# Nanobody recognition of ThiS

The target is ThiS from Verrucomicrobiota, a small sulfur-carrier protein of thiamine biosynthesis. Its binding site spans strand residues Lys4, Ile6, Phe8, Met9 and Lys12 through Val16, helical residues Ile25, Glu28 and Met29, and loop residues Ala3, Arg20, His57 and Gly58.

Target sequence: MAAKVIVFMNGKARQVNSDRTVMEIVGEMKLEPSSVLVERNGEALLRQEWGEKKVEHGDRLEFVKVVAGG

Starting nanobody: QVQLVESGGGLVQAGGSLRLSCAASGRTSSINQVGWFRQAPGKEREFVAAIYWRSGSAYYADSVKGRFTISRDNAKNTVYLQMNSLKPEDTAVYYCAADDEDYTDPIIDVDDWYWGQGTQVTVSS

Predicted structure:
């Protein structure tokens, strides 16, 4: 049985599998990767890190949609 | 369907100890983990501690590490929260909550877990 951890996504507590990367979470939220920026625990994650950074208990993830200038 | 009942709350002096209990009944075979959460008036509910039902592995919020211990009594379907070195800022309503392994969604809102009714803990100086 996979361990499940609690993370905060835009302030809401969510349960996810502990083996999930940030990229997998973006996909599971049905977000377009090119249209979103991710901060983890107050620090922006580089896009190249999304595929390797796995979530940990207590992580605070902020997903900010990129809006074309305007 | 899982029912959870908290008990053991009360008034305690700062520096004191208290043990909360969370008794589970119903379809307890569907539980993967049980967690404790707390909410002070006017504040957001915050995570305190959780334990995996089968392995007994536990994890804690930073604010309670070293002071609180979560444990499970397999024979009684009961989870405990031993709270030591209590501080006034630990004052809150404490809730236990349990997940449901039958949920297959990759991301689950913790508000949709099974929740107890809560037990009040008040720590006086």
């Amino acid at each position: 049985m996979a361990a499940k951890v609690i993370v905060f996504m835009n302030g809401k507590a969510r349960q996810v599998n502990s083996d999930r990367t940030v990229m997998e979470i973006v996909g599971e939220m049905k977000l377009e990767p090119s249209s979103v920026l991710v901060e983890r625990n107050g620090e922006a994650l580089l896009r190249q890190e999304w595929g390797e950074k796995k979530v940990e208990h207590g992580d605070r993830l902020e997903f900010v949609k990129v809006v074309a200038g305007g | 369907q899982v029912q959870l009942v908290e008990s053991g709350g009360g008034l305690v002096q700062a520096g004191g100890s208290l043990r909360l209990s969370c008794a589970a009944s119903g379809r307890t075979s569907s539980i993967n983990q049980v967690g404790w959460f707390r909410q002070a008036p006017g504040k957001e509910r915050e995570f305190v501690a959780a334990i995996y039902w089968r392995s007994g592995s536990a994890y804690y919020a930073d604010s309670v590490k070293g002071r609180f211990t979560i444990s499970r009594d397999n024979a009684k379907n009961t989870v405990y929260l031993q709270m030591n070195s209590l501080k006034p800022e630990d004052t809150a309503v404490y809730y236990c909550a349990a997940d449901d392994e039958d949920y297959t969604d990759p991301i689950i809102d913790v508000d949709d877990w099974y929740w107890g009714q809560g037990t009040q803990v008040t720590v006086s100086s």

Numbering is sequential along each chain, without antibody conventions. All structures and binding effects described here are computed, not measured. Each mutant is built on and compared with the baseline, the best design so far.

## 1. Gln33Glu and Ile108Leu

This mutant is likely to bind far less avidly than the baseline. Binder Gln33 in CDR1 hydrogen-bonds to the backbone of target Lys4, and Ile108 in CDR3 pairs backbones with target Gln15. Glutamate lacks glutamine's hydrogen-bond donor, a possible cause, but the mutant has no reliable placement and neither substitution is isolated.

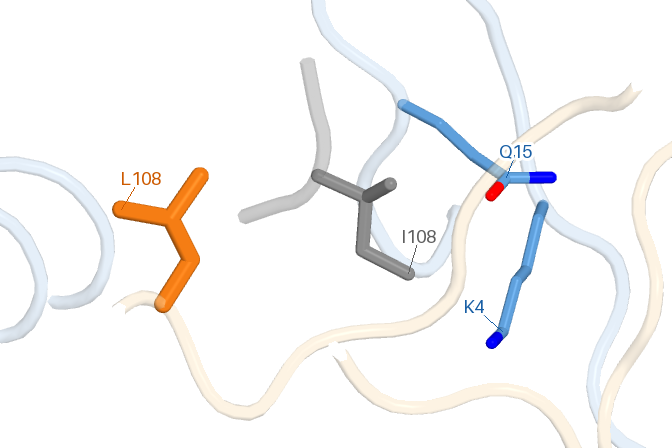
Ile108Leu is overlaid on the earlier pose near target Lys4 and Gln15, with the old side chain gray, the new orange and target residues blue. The close-ups each come from a single predicted structure, whose polar contacts are dashed; the description keeps to bonds found in a majority of the models.

## 2. Asp99Leu and Pro106Lys

These substitutions seem to strongly disfavor the modelled complex. In the baseline's CDR3, Asp99 hydrogen-bonds to target Gln15 and Pro106 rests against target Glu28. Leucine cannot supply that bond and lysine relaxes the loop; either might explain why no dependable pose emerges.

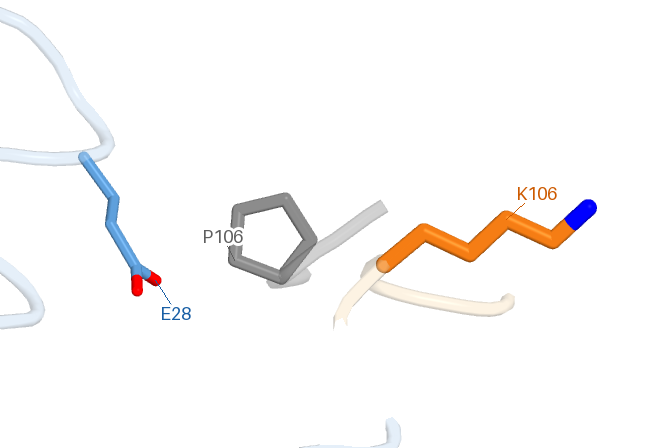
Pro106Lys is shown with target Glu28.

## 3. Val110Pro and Trp113Lys

Predicted binding drops steeply with this CDR3 pair. Binder Val110 contacts target Ile6, Ala13 and Arg14 and pairs backbones with Ala13. Binder Trp113 covers target Ile6 and Gln15, hydrogen-bonding to the latter. Proline lacks a backbone NH and lysine lacks an aromatic face, so both could contribute to the unresolved pose.

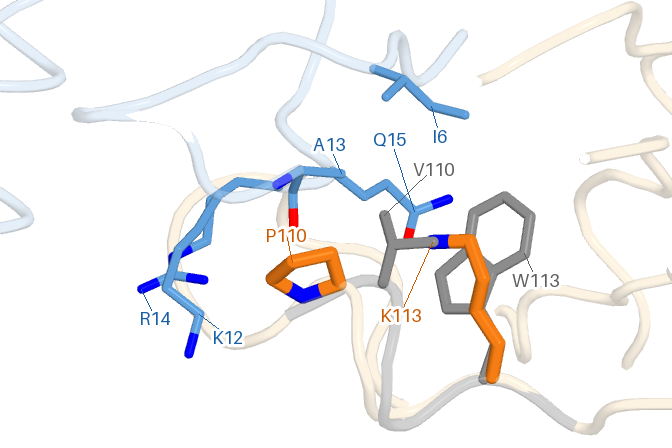
Val110Pro and Trp113Lys are overlaid on the earlier pose near target Ile6, Ala13, Arg14 and Gln15.

## 4. Tyr52Trp and Ile108Val

The pair reads as a large loss for predicted binding. Binder Tyr52 in CDR2 lies against target Ala3 and Lys4, hydrogen-bonding to the Lys4 backbone. Tryptophan is bulkier and lacks the hydroxyl, while valine shortens binder residue 108. Without a trustworthy pose, their effects cannot be separated.

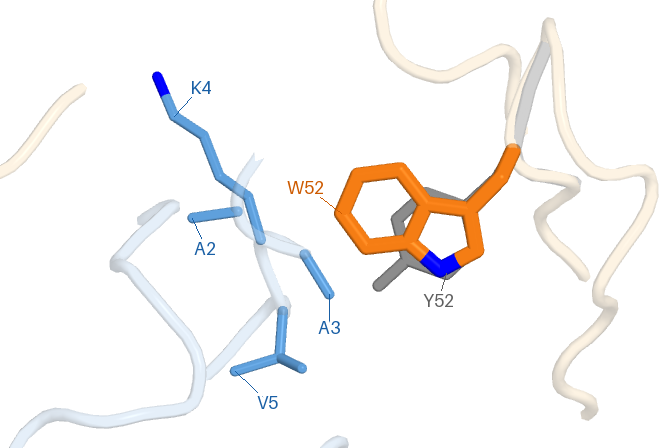
Tyr52Trp is overlaid on the earlier pose near target Ala3 and Lys4.

## 5. Ile107Met and Val110Glu

The modelled interaction suffers greatly in this mutant. Binder Ile107 in CDR3 nestles among target Met9, Arg14, Val16 and Glu28. Methionine is more flexible, and glutamate at binder position 110 brings charge toward nonpolar target Ile6 and Ala13. Either could account for the uncertain placement.

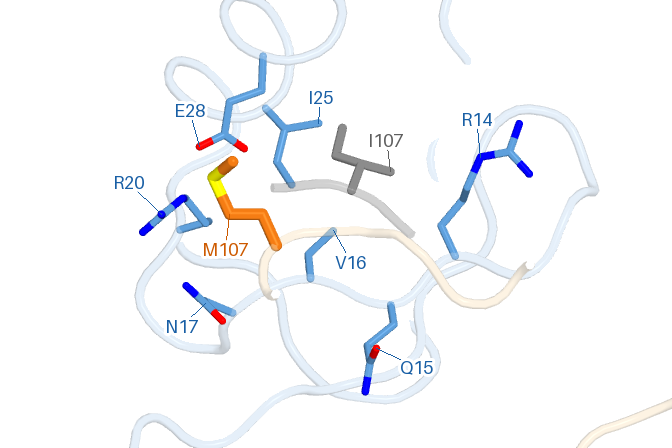
Ile107Met is overlaid on the earlier pose near target Arg14, Val16, Ile25 and Glu28.

## 6. Tyr59Thr and Ile108Gln

Predicted affinity stays about the same, and the baseline is retained. Binder Thr59 in CDR2 contacts target His57 as tyrosine does, and binder Gln108 keeps the backbone bond to target Gln15. Neither contact appears to require the original side chain.

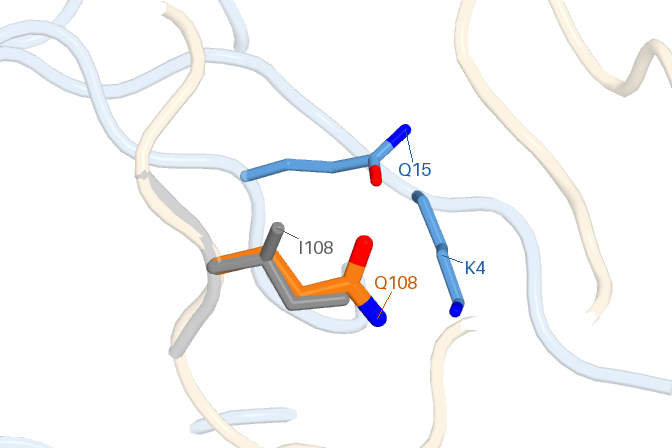
Ile108Gln is shown with target Lys4 and Gln15.

## 7. Tyr103Phe and Ile107Met

This mutant is expected to bind much less avidly. Binder Tyr103 in CDR3 only grazes target Lys4, whereas Ile107 is well surrounded. Both Met107 mutants lack a credible pose, suggesting that the site prefers branched isoleucine, although methionine is never tested alone.

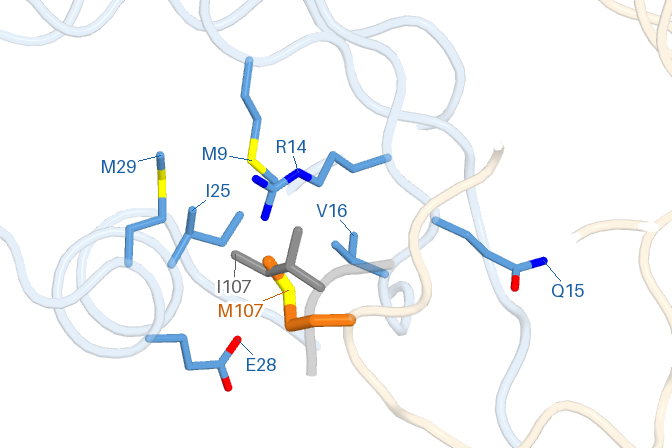
Ile107Met is shown with target Met9, Arg14, Val16 and Glu28.

## 8. Tyr59Trp and Glu101Phe

Relative to the baseline, the pair seems to heavily disfavor the computed complex. Binder Tyr59 meets target His57, while Glu101 in CDR3 has no persistent partner. Tryptophan might crowd the site, or phenylalanine might disturb the loop, but the pose is too uncertain to tell.

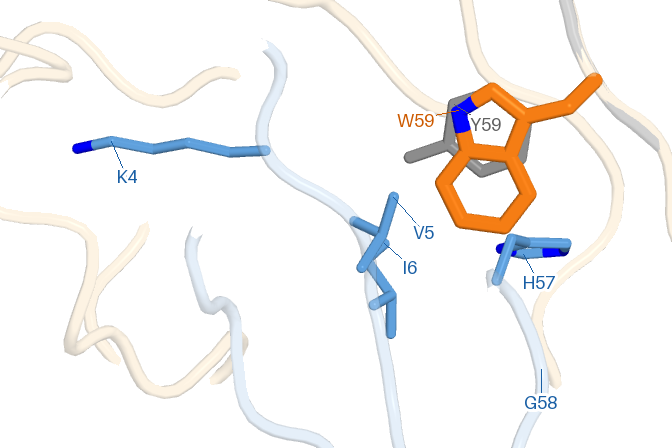
Tyr59Trp is overlaid on the earlier pose near target Ile6, His57 and Gly58.

## 9. Asp99Pro

Modelled binding drops with this substitution. Binder Pro99 touches target Gln15 but loses aspartate's hydrogen bond, and binder Gln33 releases the target Lys4 backbone. New contacts, from binder Ile108 to target Gln15 and binder Asp109 to target Arg14, apparently fail to compensate.

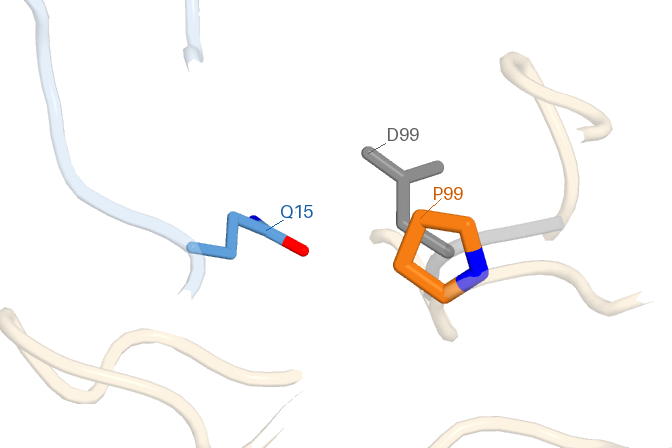
Asp99Pro is shown with target Gln15.

## 10. Gln33Ile and Pro106Ser

These substitutions amount to a major loss for predicted binding. Isoleucine cannot reproduce the side-chain bond from binder Gln33 to target Lys4, and serine may loosen the loop beside target Glu28. No reliable pose is available to distinguish these explanations.

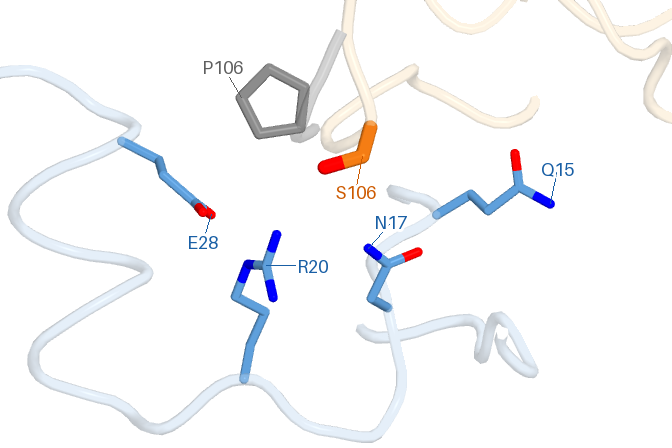
Pro106Ser is overlaid on the earlier pose near target Arg20 and Glu28.

## 11. Asn32Tyr and Pro106Lys

The predicted interaction benefits, and this mutant becomes the baseline. Where binder Asn32 in CDR1 merely brushes target Lys4, tyrosine lies against it and hydrogen-bonds to its backbone. Binder Lys106 keeps the contact with target Glu28 and offers a complementary charge, though no salt bridge is evident.

Binder Tyr52 trades contact with target Ala3 for a hydrogen bond to target His57, and binder Ile108 gains packing against target Gln15. The credit cannot be divided, but the tolerance of Lys106 points toward Leu99 as the liability in mutant 2.

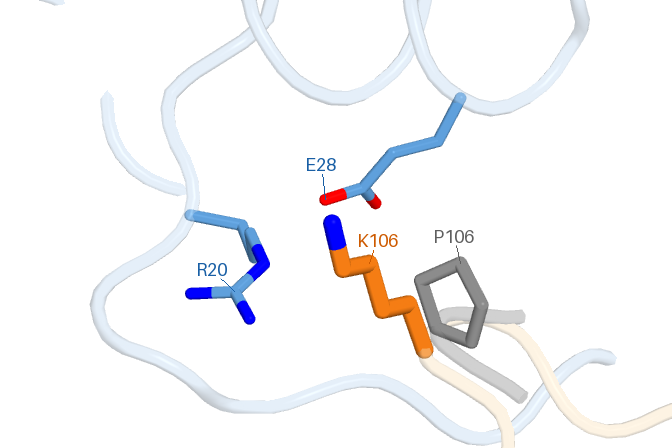
Pro106Lys is shown with target Arg20 and Glu28.

## 12. Tyr103Asn

Predicted affinity goes up, and Asn103 joins the baseline. Both side chains only skim target Lys4, while packing is lost between binder Tyr52 and target His57 and between binder Ile108 and target Gln15. The contacts do not explain the gain.

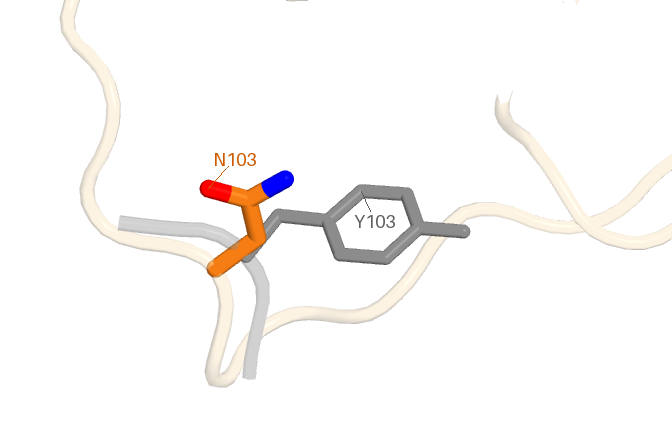
Tyr103Asn is shown with no target residue close enough to draw.

## 13. Val110Gln

The Val110Gln mutant is likely to bind far less avidly, and its placement is unresolved. Binder Val110 pairs backbones with target Ala13 and fits against Ala13 and Arg14. Valine favors an extended backbone, so this pairing may need a compact, strand-forming residue, consistent with the proline and glutamate mutants.

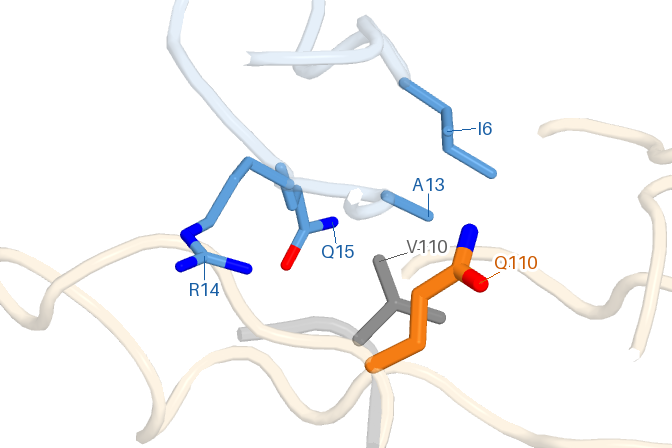
Val110Gln is overlaid on the earlier pose near target Ile6, Ala13, Arg14 and Gln15.

## 14. Ile108Tyr

This substitution seems to strongly disfavor the modelled complex. The backbone bond from binder residue 108 to target Gln15 survives, but the pose shifts. The large ring may be accommodated only at the expense of the overall fit.

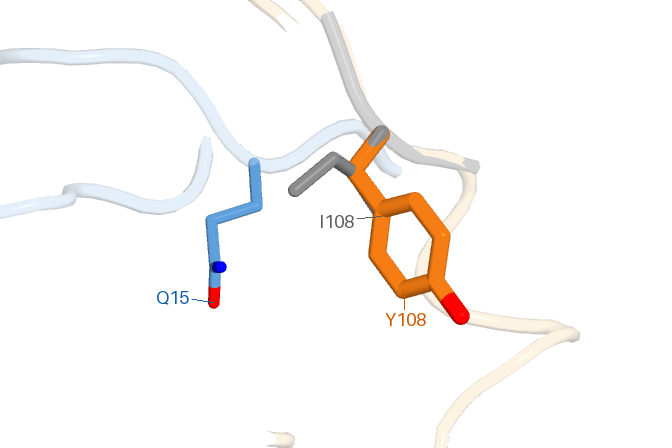
Ile108Tyr is shown with target Gln15.

## 15. Ile108Arg

Computed binding falls sharply with Ile108Arg. The baseline's backbone pairing with target Gln15 gives way to an indeterminate pose. Arginine's length or charge may be responsible, since neutral glutamine is tolerated in mutant 6. Size is not a complete rule, as the paired leucine and valine mutants also fare badly.

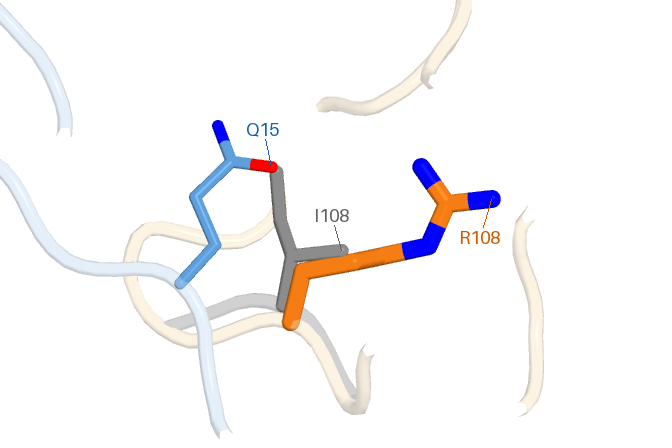
Ile108Arg is shown with target Gln15.

## 16. Tyr52Pro and Tyr59Phe

This CDR2 pair is a gain for predicted binding, and both substitutions enter the baseline. Binder Pro52 gives up tyrosine's bond to the target Lys4 backbone and has no lasting contact. Binder Phe59 keeps target His57 and also reaches Gly58. A closer ring fit or a stiffer loop may help, but neither substitution is isolated.

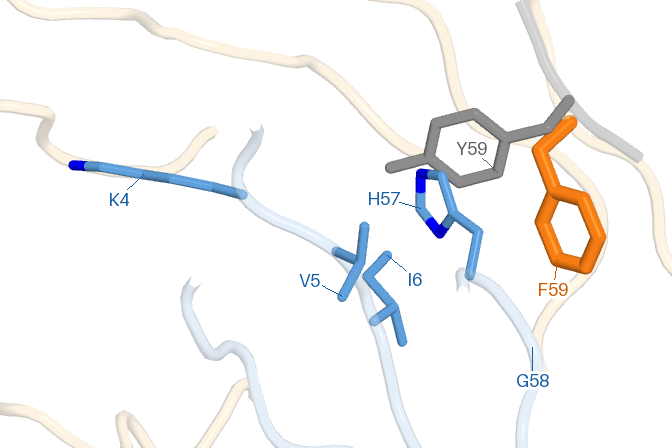
Tyr59Phe is shown with target Ile6, His57 and Gly58.

## 17. Tyr32Asp and Asp100Tyr

The predicted interaction suffers badly. Binder Asp32 loses tyrosine's packing and hydrogen bond at target Lys4, only grazing Lys4 and Gln15. In CDR3, Tyr100 barely reaches target Lys4, replacing an aspartate with no stable contact. Binder Gln33 and Asp99 also lose their bonds to target Lys4 and Gln15, respectively, suggesting that the disturbance spreads.

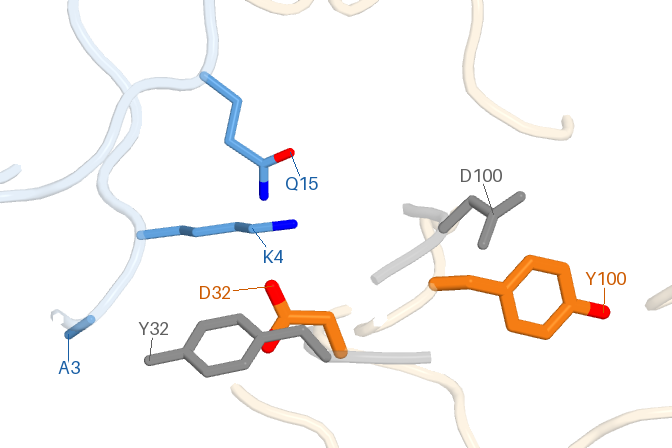
Tyr32Asp and Asp100Tyr are shown with target Ala3, Lys4 and Gln15.

## 18. Asp99Asn

Predicted affinity goes down steeply. Binder Asn99 still touches target Gln15 but loses aspartate's hydrogen bond, and binder Trp113 loses its bond to Gln15 too. Binder Gln33 switches from target Lys4 to Gln15. The carboxylate appears to organize a network that even a similarly sized amide cannot sustain.

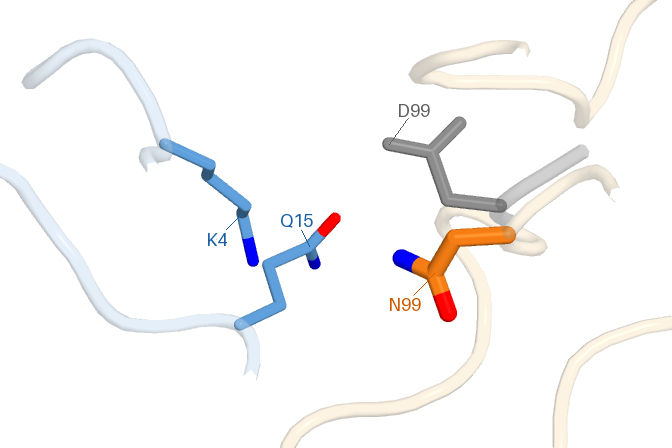
Asp99Asn is shown with target Lys4 and Gln15.

## 19. Tyr32Asp

This mutant is expected to bind less avidly. Tyrosine's packing and backbone bond at target Lys4 dwindle to a glancing contact, so reach seems to matter more than opposite charge. The loss is smaller than in mutant 17, implying that Asp100Tyr adds damage there.

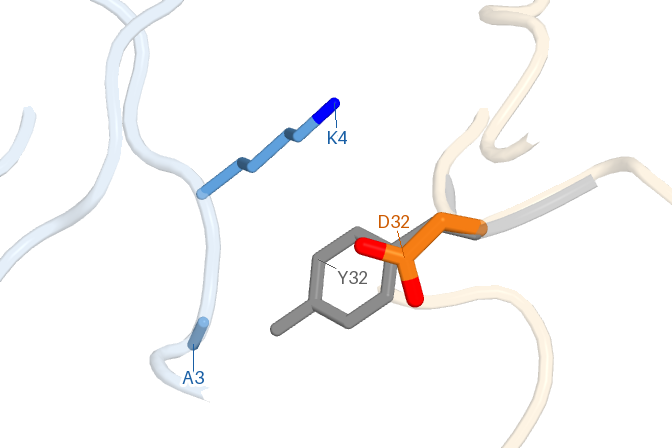
Tyr32Asp is shown with target Ala3 and Lys4.

## The best design and what the target favors

Mutant 16 is the best design, with a confidently modelled interface and predicted binding far better than the start. It carries Asn32Tyr, Tyr52Pro, Tyr59Phe, Tyr103Asn and Pro106Lys.

Final sequence: QVQLVESGGGLVQAGGSLRLSCAASGRTSSIYQVGWFRQAPGKEREFVAAIPWRSGSAFYADSVKGRFTISRDNAKNTVYLQMNSLKPEDTAVYYCAADDEDNTDKIIDVDDWYWGQGTQVTVSS

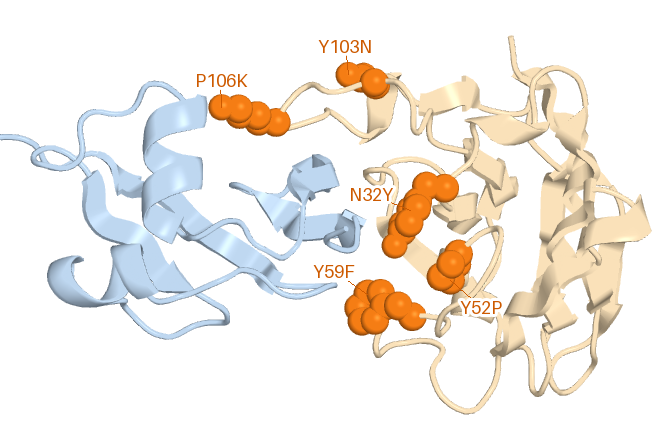
The final complex shows the target in pale blue, the binder in pale orange and the substituted side chains as orange spheres.

The predictions favor a CDR3 that pairs backbones with the target strand, joining binder Ile108 to target Gln15 and binder Val110 to target Ala13. Branched, nonpolar residues suit this stretch, including binder Ile107 among target Met9, Arg14, Val16 and Glu28. Target Gln15 prefers hydrogen bonds from the binder's Asp99 carboxylate and Trp113 indole, while the target Lys4 backbone is served by polar groups on binder Tyr32 and Gln33.

Around this core, binder framework Phe47 covers target Ile6 and Phe8, and binder Phe59 meets target His57 and Gly58. The binder's Lys106 beside target Glu28, Pro52 and small polar Asn103 are also compatible with improved predicted binding.

The clearest binder changes to avoid are removing the carboxylate at 99, aspartate at 32, tyrosine or arginine at 108, and glutamine at 110. The predictions also discourage replacing Gln33, Ile107 or Trp113, though that evidence comes only from paired substitutions.